The target was a DUF3811 domain-containing protein from Gammaproteobacteria.

Target sequence: MNRLTNLTPAEKKFIDDAIAAAERAAGKKLNQPNRHIVLNRARAQIESQRYADRQRALREDERQQSDFAWSRPRAPRR

Starting nanobody, numbered sequentially along the chain: EVQLQESGGGLVQAGGSLRLSCAASGSLSSFFWVGWYRQAPGKQREVVAVIILGDIIFYVDSVKGRFTISRDNAKNTVYLQMNSLKPEDTAVYYCNVGKIGPSGYDEWGKGTLVTVSS

Predicted structure:
């Protein structure tokens, strides 16, 4: 339950929507074990998305550092 | 929007087997749920089997152990293997898929009739 902290509003909505959609698709309210399964999988998707976002940010930072080093030999001329 | 086409329905004797297929015109892997529903004459449409979040599977109690839902994402096809069929399984079977979120929607196939004779 508390493994994921500081959920964004979009992440909270995704969790709520996942439960509601699962109940609509199954045609019944989820018992506690099935609800737990859906919640754990929704949280795993959030964790995967957060990981992908961090990896994209790291690659963008590496490209900016590389672009900066490539640009460094040139000084503006008048 | 996706288009869905069911096939595999027909007449079968009690105890027999059928395999239903639902071919989608687009990617099934992007849907939040993919499933099979049925409607018998004079009854409300009910869930039969559904795959949620790619691999969480629910079955209605009356088909557990007899029916198996599966999918082939490469062929954009979902299947329902129906074994040990009973006359009460007689219905029109529908494929249904859905997405959640602001651009969410669901789509129904046209249905395929399954008749199980006693």
């Amino acid at each position: 339950m508390n493994r994921l902290t500081n959920l964004t509003p979009a992440e909270k909505k995704f969790i709520d929507d996942a439960i509601a959609a699962a109940e609509r698709a199954a045609g019944k309210k989820l018992n506690q074990p099935n609800r737990h399964i859906v919640l754990n999988r929704a949280r795993a998707q959030i964790e995967s998305q957060r990981y992908a976002d961090r990896q994209r940010a790291l690659r963008e930072d590496e490209r900016q550092q590389s672009d900066f080093a490539w640009s460094r030999p040139r000084a503006p001329r008048r | 929007e996706v288009q869905l086409q069911e096939s595999g329905g027909g007449l079968v004797q009690a105890g027999g087997s059928l395999r239903l297929s639902c071919a989608a015109s687009g990617s099934l892997s992007s849907f939040f749920w993919v499933g099979w529903y049925r409607q018998a004459p004079g009854k409300q449409r009910e869930v039969v089997a559904v795959i949620i979040l790619g691999d969480i599977i629910f079955y209605v109690d009356s088909v557990k152990g007899r029916f198996t839902i599966s999918r082939d994402n490469a062929k954009n096809t979902v299947y329902l293997q129906m074994n040990s069929l009973k006359p009460e399984d007689t219905a029109v079977y529908y494929c249904n898929v859905g997405k959640i979120g602001p651009s969410g929607y669901d789509e129904w196939g046209k249905g395929t009739l399954v008749t199980v004779s006693s």

Nothing was measured in a laboratory; every structure and every effect on binding was a computed prediction.

## Variant 1: W33K/V50W

Binder W33, in CDR1, lay against target A21 and A25, while V50, in CDR2, covered A25 and A26. For the W33K/V50W variant, the interface was predicted to bind worse. The binder could not be placed reliably. A charge and a bulky ring probably suited this flat alanine patch poorly, though their effects were not separated.

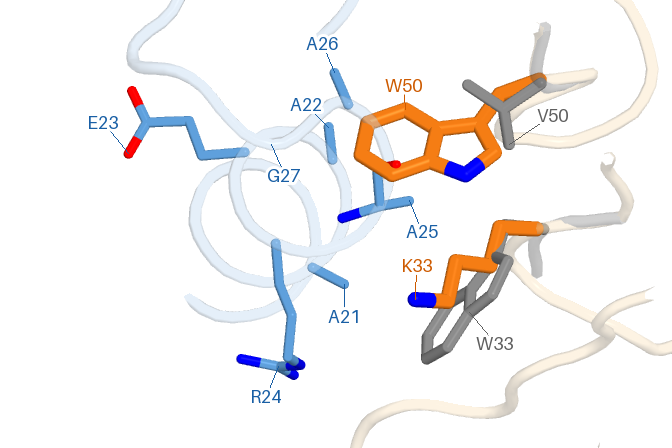
W33K/V50W overlaid on the earlier pose near target A21, A25 and A26, with old side chains gray, new ones orange and target residues blue. Here and below, any dashes link polar atoms that lie close in one sampled model; the text counts only contacts that most of the models share.

## Variant 2: F58L/P102G

Binder F58, in CDR2, rested on target A26, L30 and N34; P102, in CDR3, made no lasting contact. The F58L/P102G variant showed essentially unchanged predicted binding. L58 only grazed the ring's former partners, and binder I52 gained contact with target A25. The ring appeared dispensable.

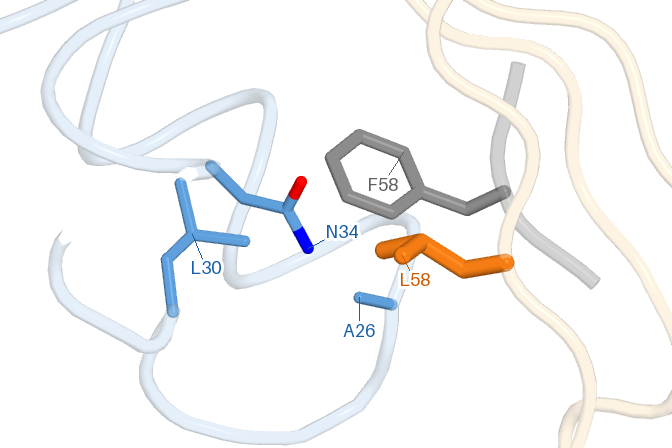
F58L beside target A26, L30 and N34.

## Variant 3: I52G/Y59F

In CDR2, binder I52 sat against target A22, and Y59 brushed K28. I52G/Y59F weakened predicted binding, and no dependable pose emerged. Glycine may have left a gap over A22, but the loss of the tyrosine hydroxyl could also have mattered.

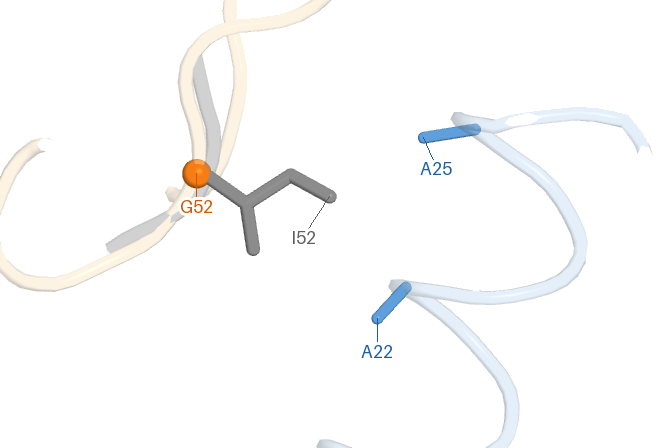
I52G overlaid on the earlier pose near target A22 and A25.

## Variant 4: F32I/Y59H

Binder F32, in CDR1, spanned target A18, A21 and A22, while Y59 lay at the edge of K28. With F32I/Y59H, the computed verdict was worse binding, and the binder's position became uncertain. A branched side chain might cover these helical alanines less well than a flat ring, although F32I was not tested alone.

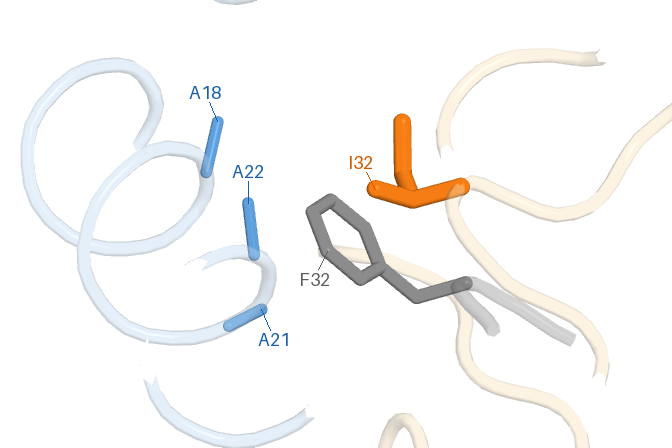
F32I beside target A18, A21 and A22.

## Variant 5: P102G

Binder P102 had no steady partner on the target. For the P102G variant, the interface was predicted to bind about as before. Glycine also stayed clear, and binder I52 again reached target A25. This design apparently tolerated a more flexible CDR3.

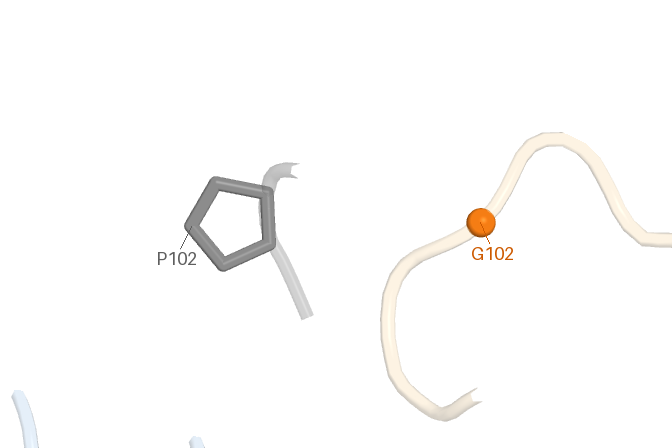
P102G, with no target residue near enough to draw.

## Variant 6: D55G

Binder D55, in CDR2, formed a salt bridge with target R41. The D55G variant showed little change in predicted binding, although glycine made no stable contact. The aspartate's bridge seemed to contribute little, perhaps because exposed charge pairs compete with water.

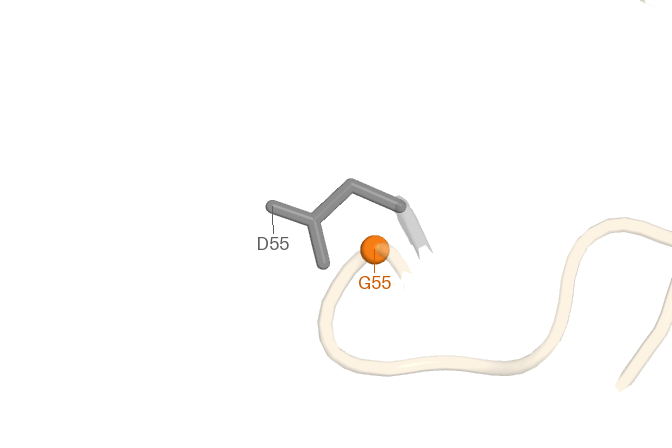
D55G, with no target residue within drawing range.

## Variant 7: F32I/F58W

Binder F32 covered target A18, A21 and A22, and F58 met A26, L30 and N34. F32I/F58W weakened predicted binding and left the pose unresolved. Both variants containing F32I had now lost ground, casting suspicion on that change, though the larger tryptophan might also have crowded the target.

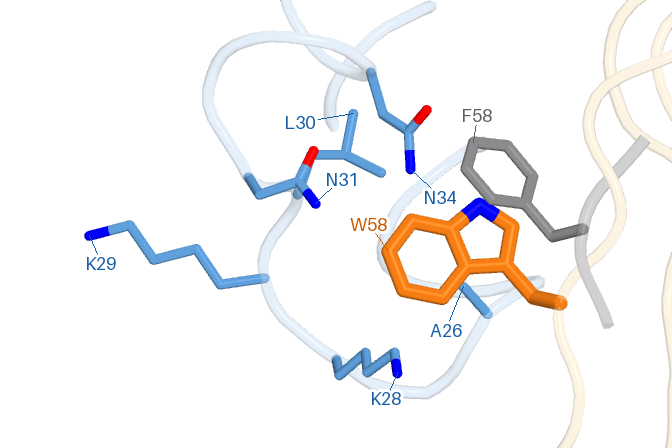
F58W near target A26, K28, L30 and N34.

## Variant 8: I52V/F58L

Binder I52 touched target A22, while F58 leaned on A26, L30 and N34. The computed verdict for I52V/F58L was worse binding, without a trustworthy pose. Since F58L had been tolerated alongside P102G, shortening I52 was the likelier cause, although trimming both side chains together may have mattered.

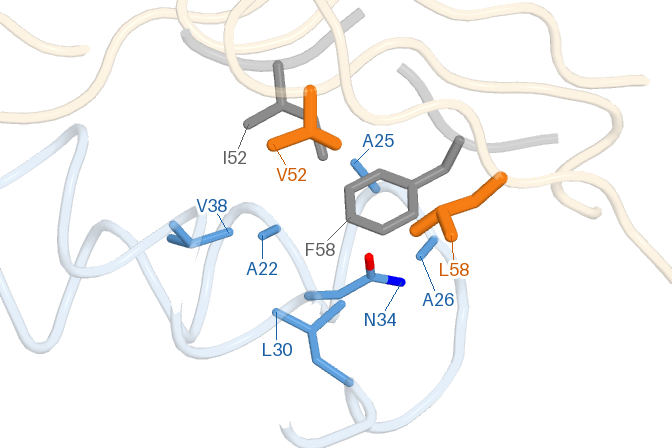
I52V/F58L near target A22, A25, A26, L30 and N34.

## Variant 9: G54N/D55E

In CDR2, binder G54 had no regular target contact, and D55 paired with target R41. For the G54N/D55E variant, the interface was predicted to bind far better, and this design became the running best. E55 kept the salt bridge and also lay against target I37, while N54 stayed off the target. Glutamate's extra methylene plausibly allowed nonpolar contact and charge pairing together. Asparagine might have shaped the loop, however, so the credit belonged to the pair.

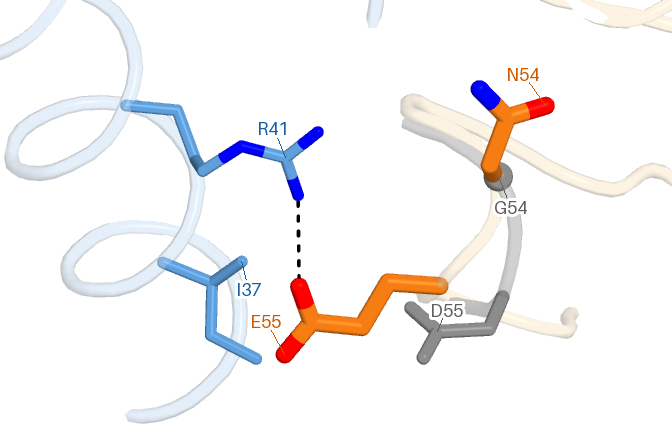
G54N/D55E beside target I37 and R41.

## Variant 10: P102G

In the running best, now carrying G54N/D55E, binder P102 still lacked a steady contact. This time the P102G variant showed reduced predicted binding. G102 remained unengaged, yet binder I100 gained contact with target D17, and binder D106 formed a salt bridge with target R24. These gains did not explain the decline. A change that was neutral in one background had proved costly in another.

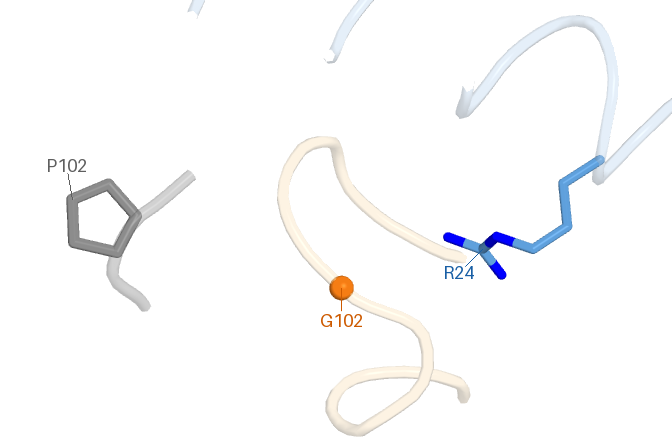
P102G with target R24.

## Variant 11: I56Y

Binder I56, in CDR2, nestled against target N34 and I37. I56Y greatly weakened predicted binding. Tyrosine retained these partners and added a hydrogen bond to N34, but binder V50 lost target A26 and binder E55 lost I37. The larger ring probably displaced its neighbors, costing more than the new bond returned.

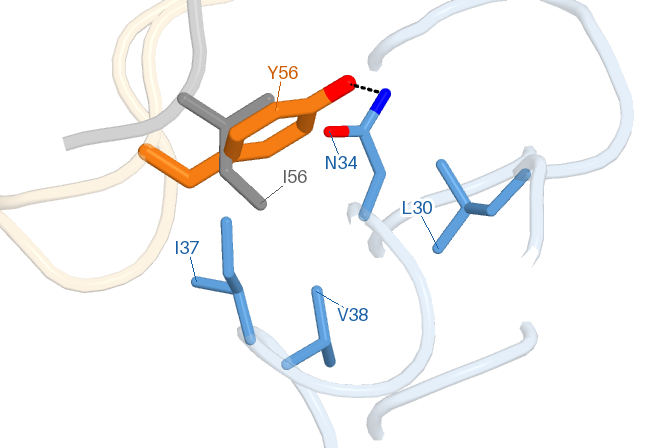
I56Y among target L30, N34, I37 and V38.

## Variant 12: Y59H

Binder Y59 had no persistent target contact in the running best. For Y59H, the computed binding verdict was steady. Histidine only skimmed target K28, suggesting that this side chain mattered little. That tolerance pointed further toward F32I in variant 4, although the backgrounds differed.

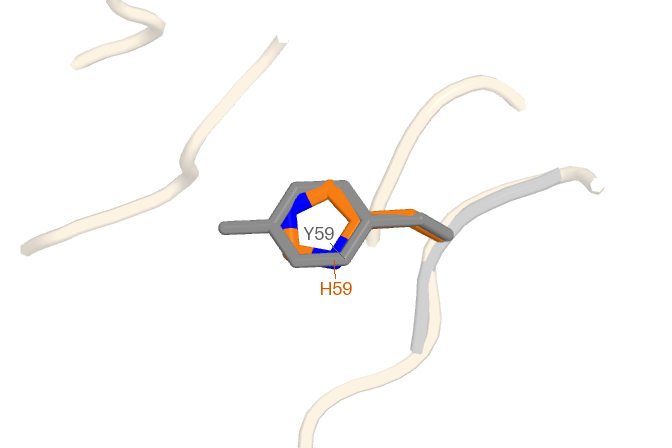
Y59H, with no target residue close enough to be shown.

## Variant 13: V50R/L53Q

Binder V50 covered target A25 and A26. L53, in CDR2, lay against target V38 and R41 and hydrogen-bonded to R41 through its backbone. For the V50R/L53Q variant, the interface was predicted to bind far worse, and no reliable arrangement was found. Both changes put polar groups where hydrocarbon had met the target, so either could have been responsible.

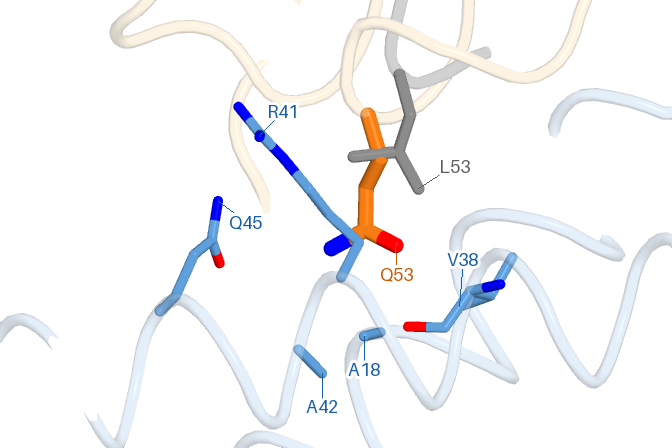
L53Q near target A18, V38, R41, A42 and Q45.

## Variant 14: F58S

In the running best, binder F58 rested on target A26 and K28. The F58S variant showed improved predicted binding and became the running best, retaining G54N/D55E. Serine touched those residues only lightly, but the backbone of binder Y59 gained a hydrogen bond to K28. Removing a dispensable ring may have let the binder's main chain approach this target loop.

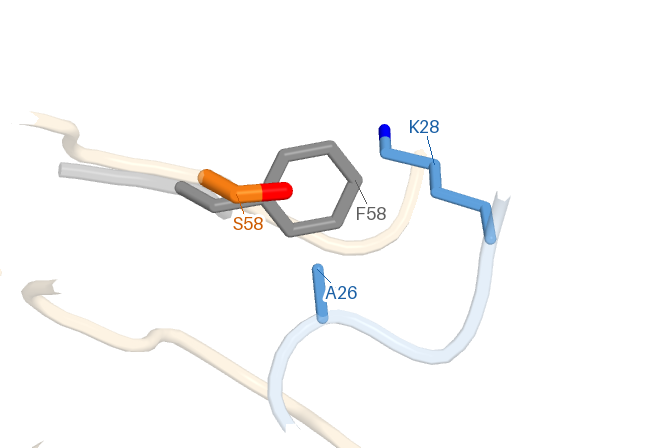
F58S beside target A26 and K28.

## Variant 15: F32Y/L53F

Binder F32 lay across target A18, A21 and A22, while L53 engaged V38 and R41. F32Y/L53F sharply weakened predicted binding. Both new residues kept the old contacts, and Y32 added a hydrogen bond to the backbone of A18, so the contacts offered no clear explanation. The cost of burying a hydroxyl, or of fitting a ring at 53, remained possible causes.

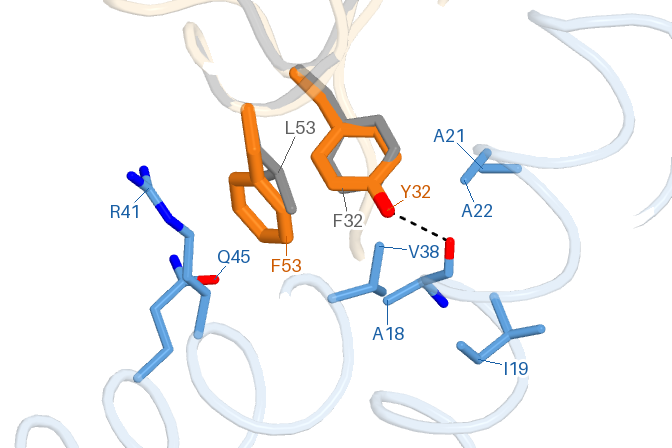
F32Y/L53F near target A18, A21, A22, V38 and R41.

## Variant 16: L53R

Binder L53 contacted target V38 and R41, with a backbone hydrogen bond to the latter. The computed verdict for L53R was far worse binding. Arginine still touched R41 but lost both V38 and the hydrogen bond. It probably sacrificed leucine's compact nonpolar fit while bringing like charges together.

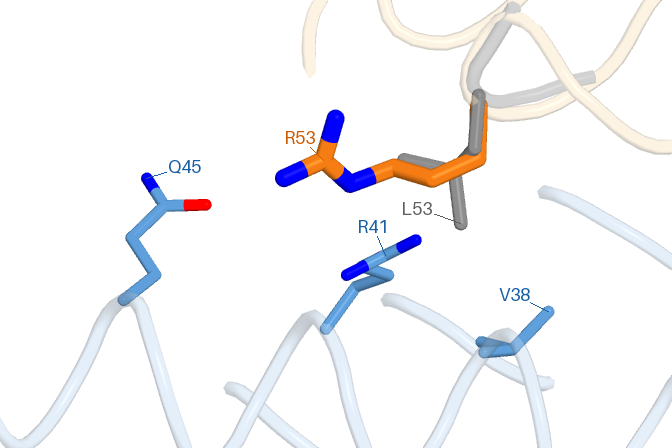
L53R beside target V38, R41 and Q45.

## The resulting design

The best design overall was variant 14, carrying G54N/D55E/F58S. It had a confidently modelled interface and was predicted to bind far better than the start.

Final sequence: EVQLQESGGGLVQAGGSLRLSCAASGSLSSFFWVGWYRQAPGKQREVVAVIILNEIISYVDSVKGRFTISRDNAKNTVYLQMNSLKPEDTAVYYCNVGKIGPSGYDEWGKGTLVTVSS

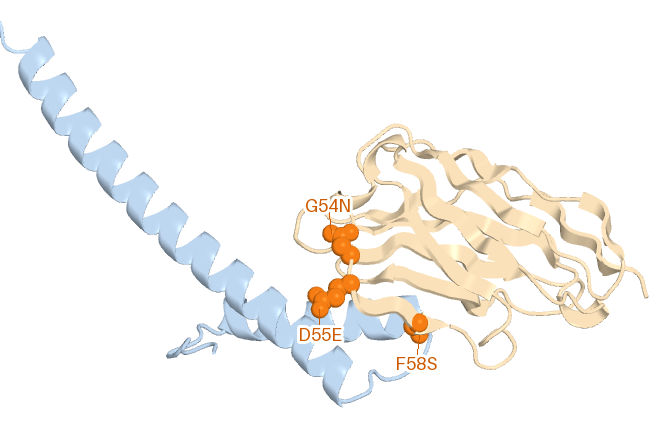
The final complex, with the target pale blue, the binder pale orange and the side chains that differ from the start as orange spheres.

## What the target wanted

The predictions favored close nonpolar cover of the target's helical alanines: binder F32 over A18, A21 and A22, W33 over A25, V50 over A25 and A26, and I52 over A22. Replacements at these positions fared worse, but always in pairs, so the individual requirements remained inferences. Binder V47 on A26, I100 on A18 and a hydrogen bond from Y37 to the A25 backbone completed this patch but were never varied.

Around target N34, I37, V38 and R41, the predictions favored aliphatic L53 and I56 in the binder, with N54 and E55 together and the glutamate reaching both I37 and R41. Beside target K28, they favored a small serine at binder 58, where the backbone of 59 could form a hydrogen bond. Binder K64 remained near K28, an untested like-charge pairing.

The clearest changes to avoid were arginine at binder 53, tyrosine at 56 and, once G54N/D55E was present, glycine at 102. Shrinking I52 and placing bulk or charge over the alanines were also suspect. Across these predictions, an added hydrogen bond or salt bridge did not by itself make a better design, and a close fit appeared to matter more.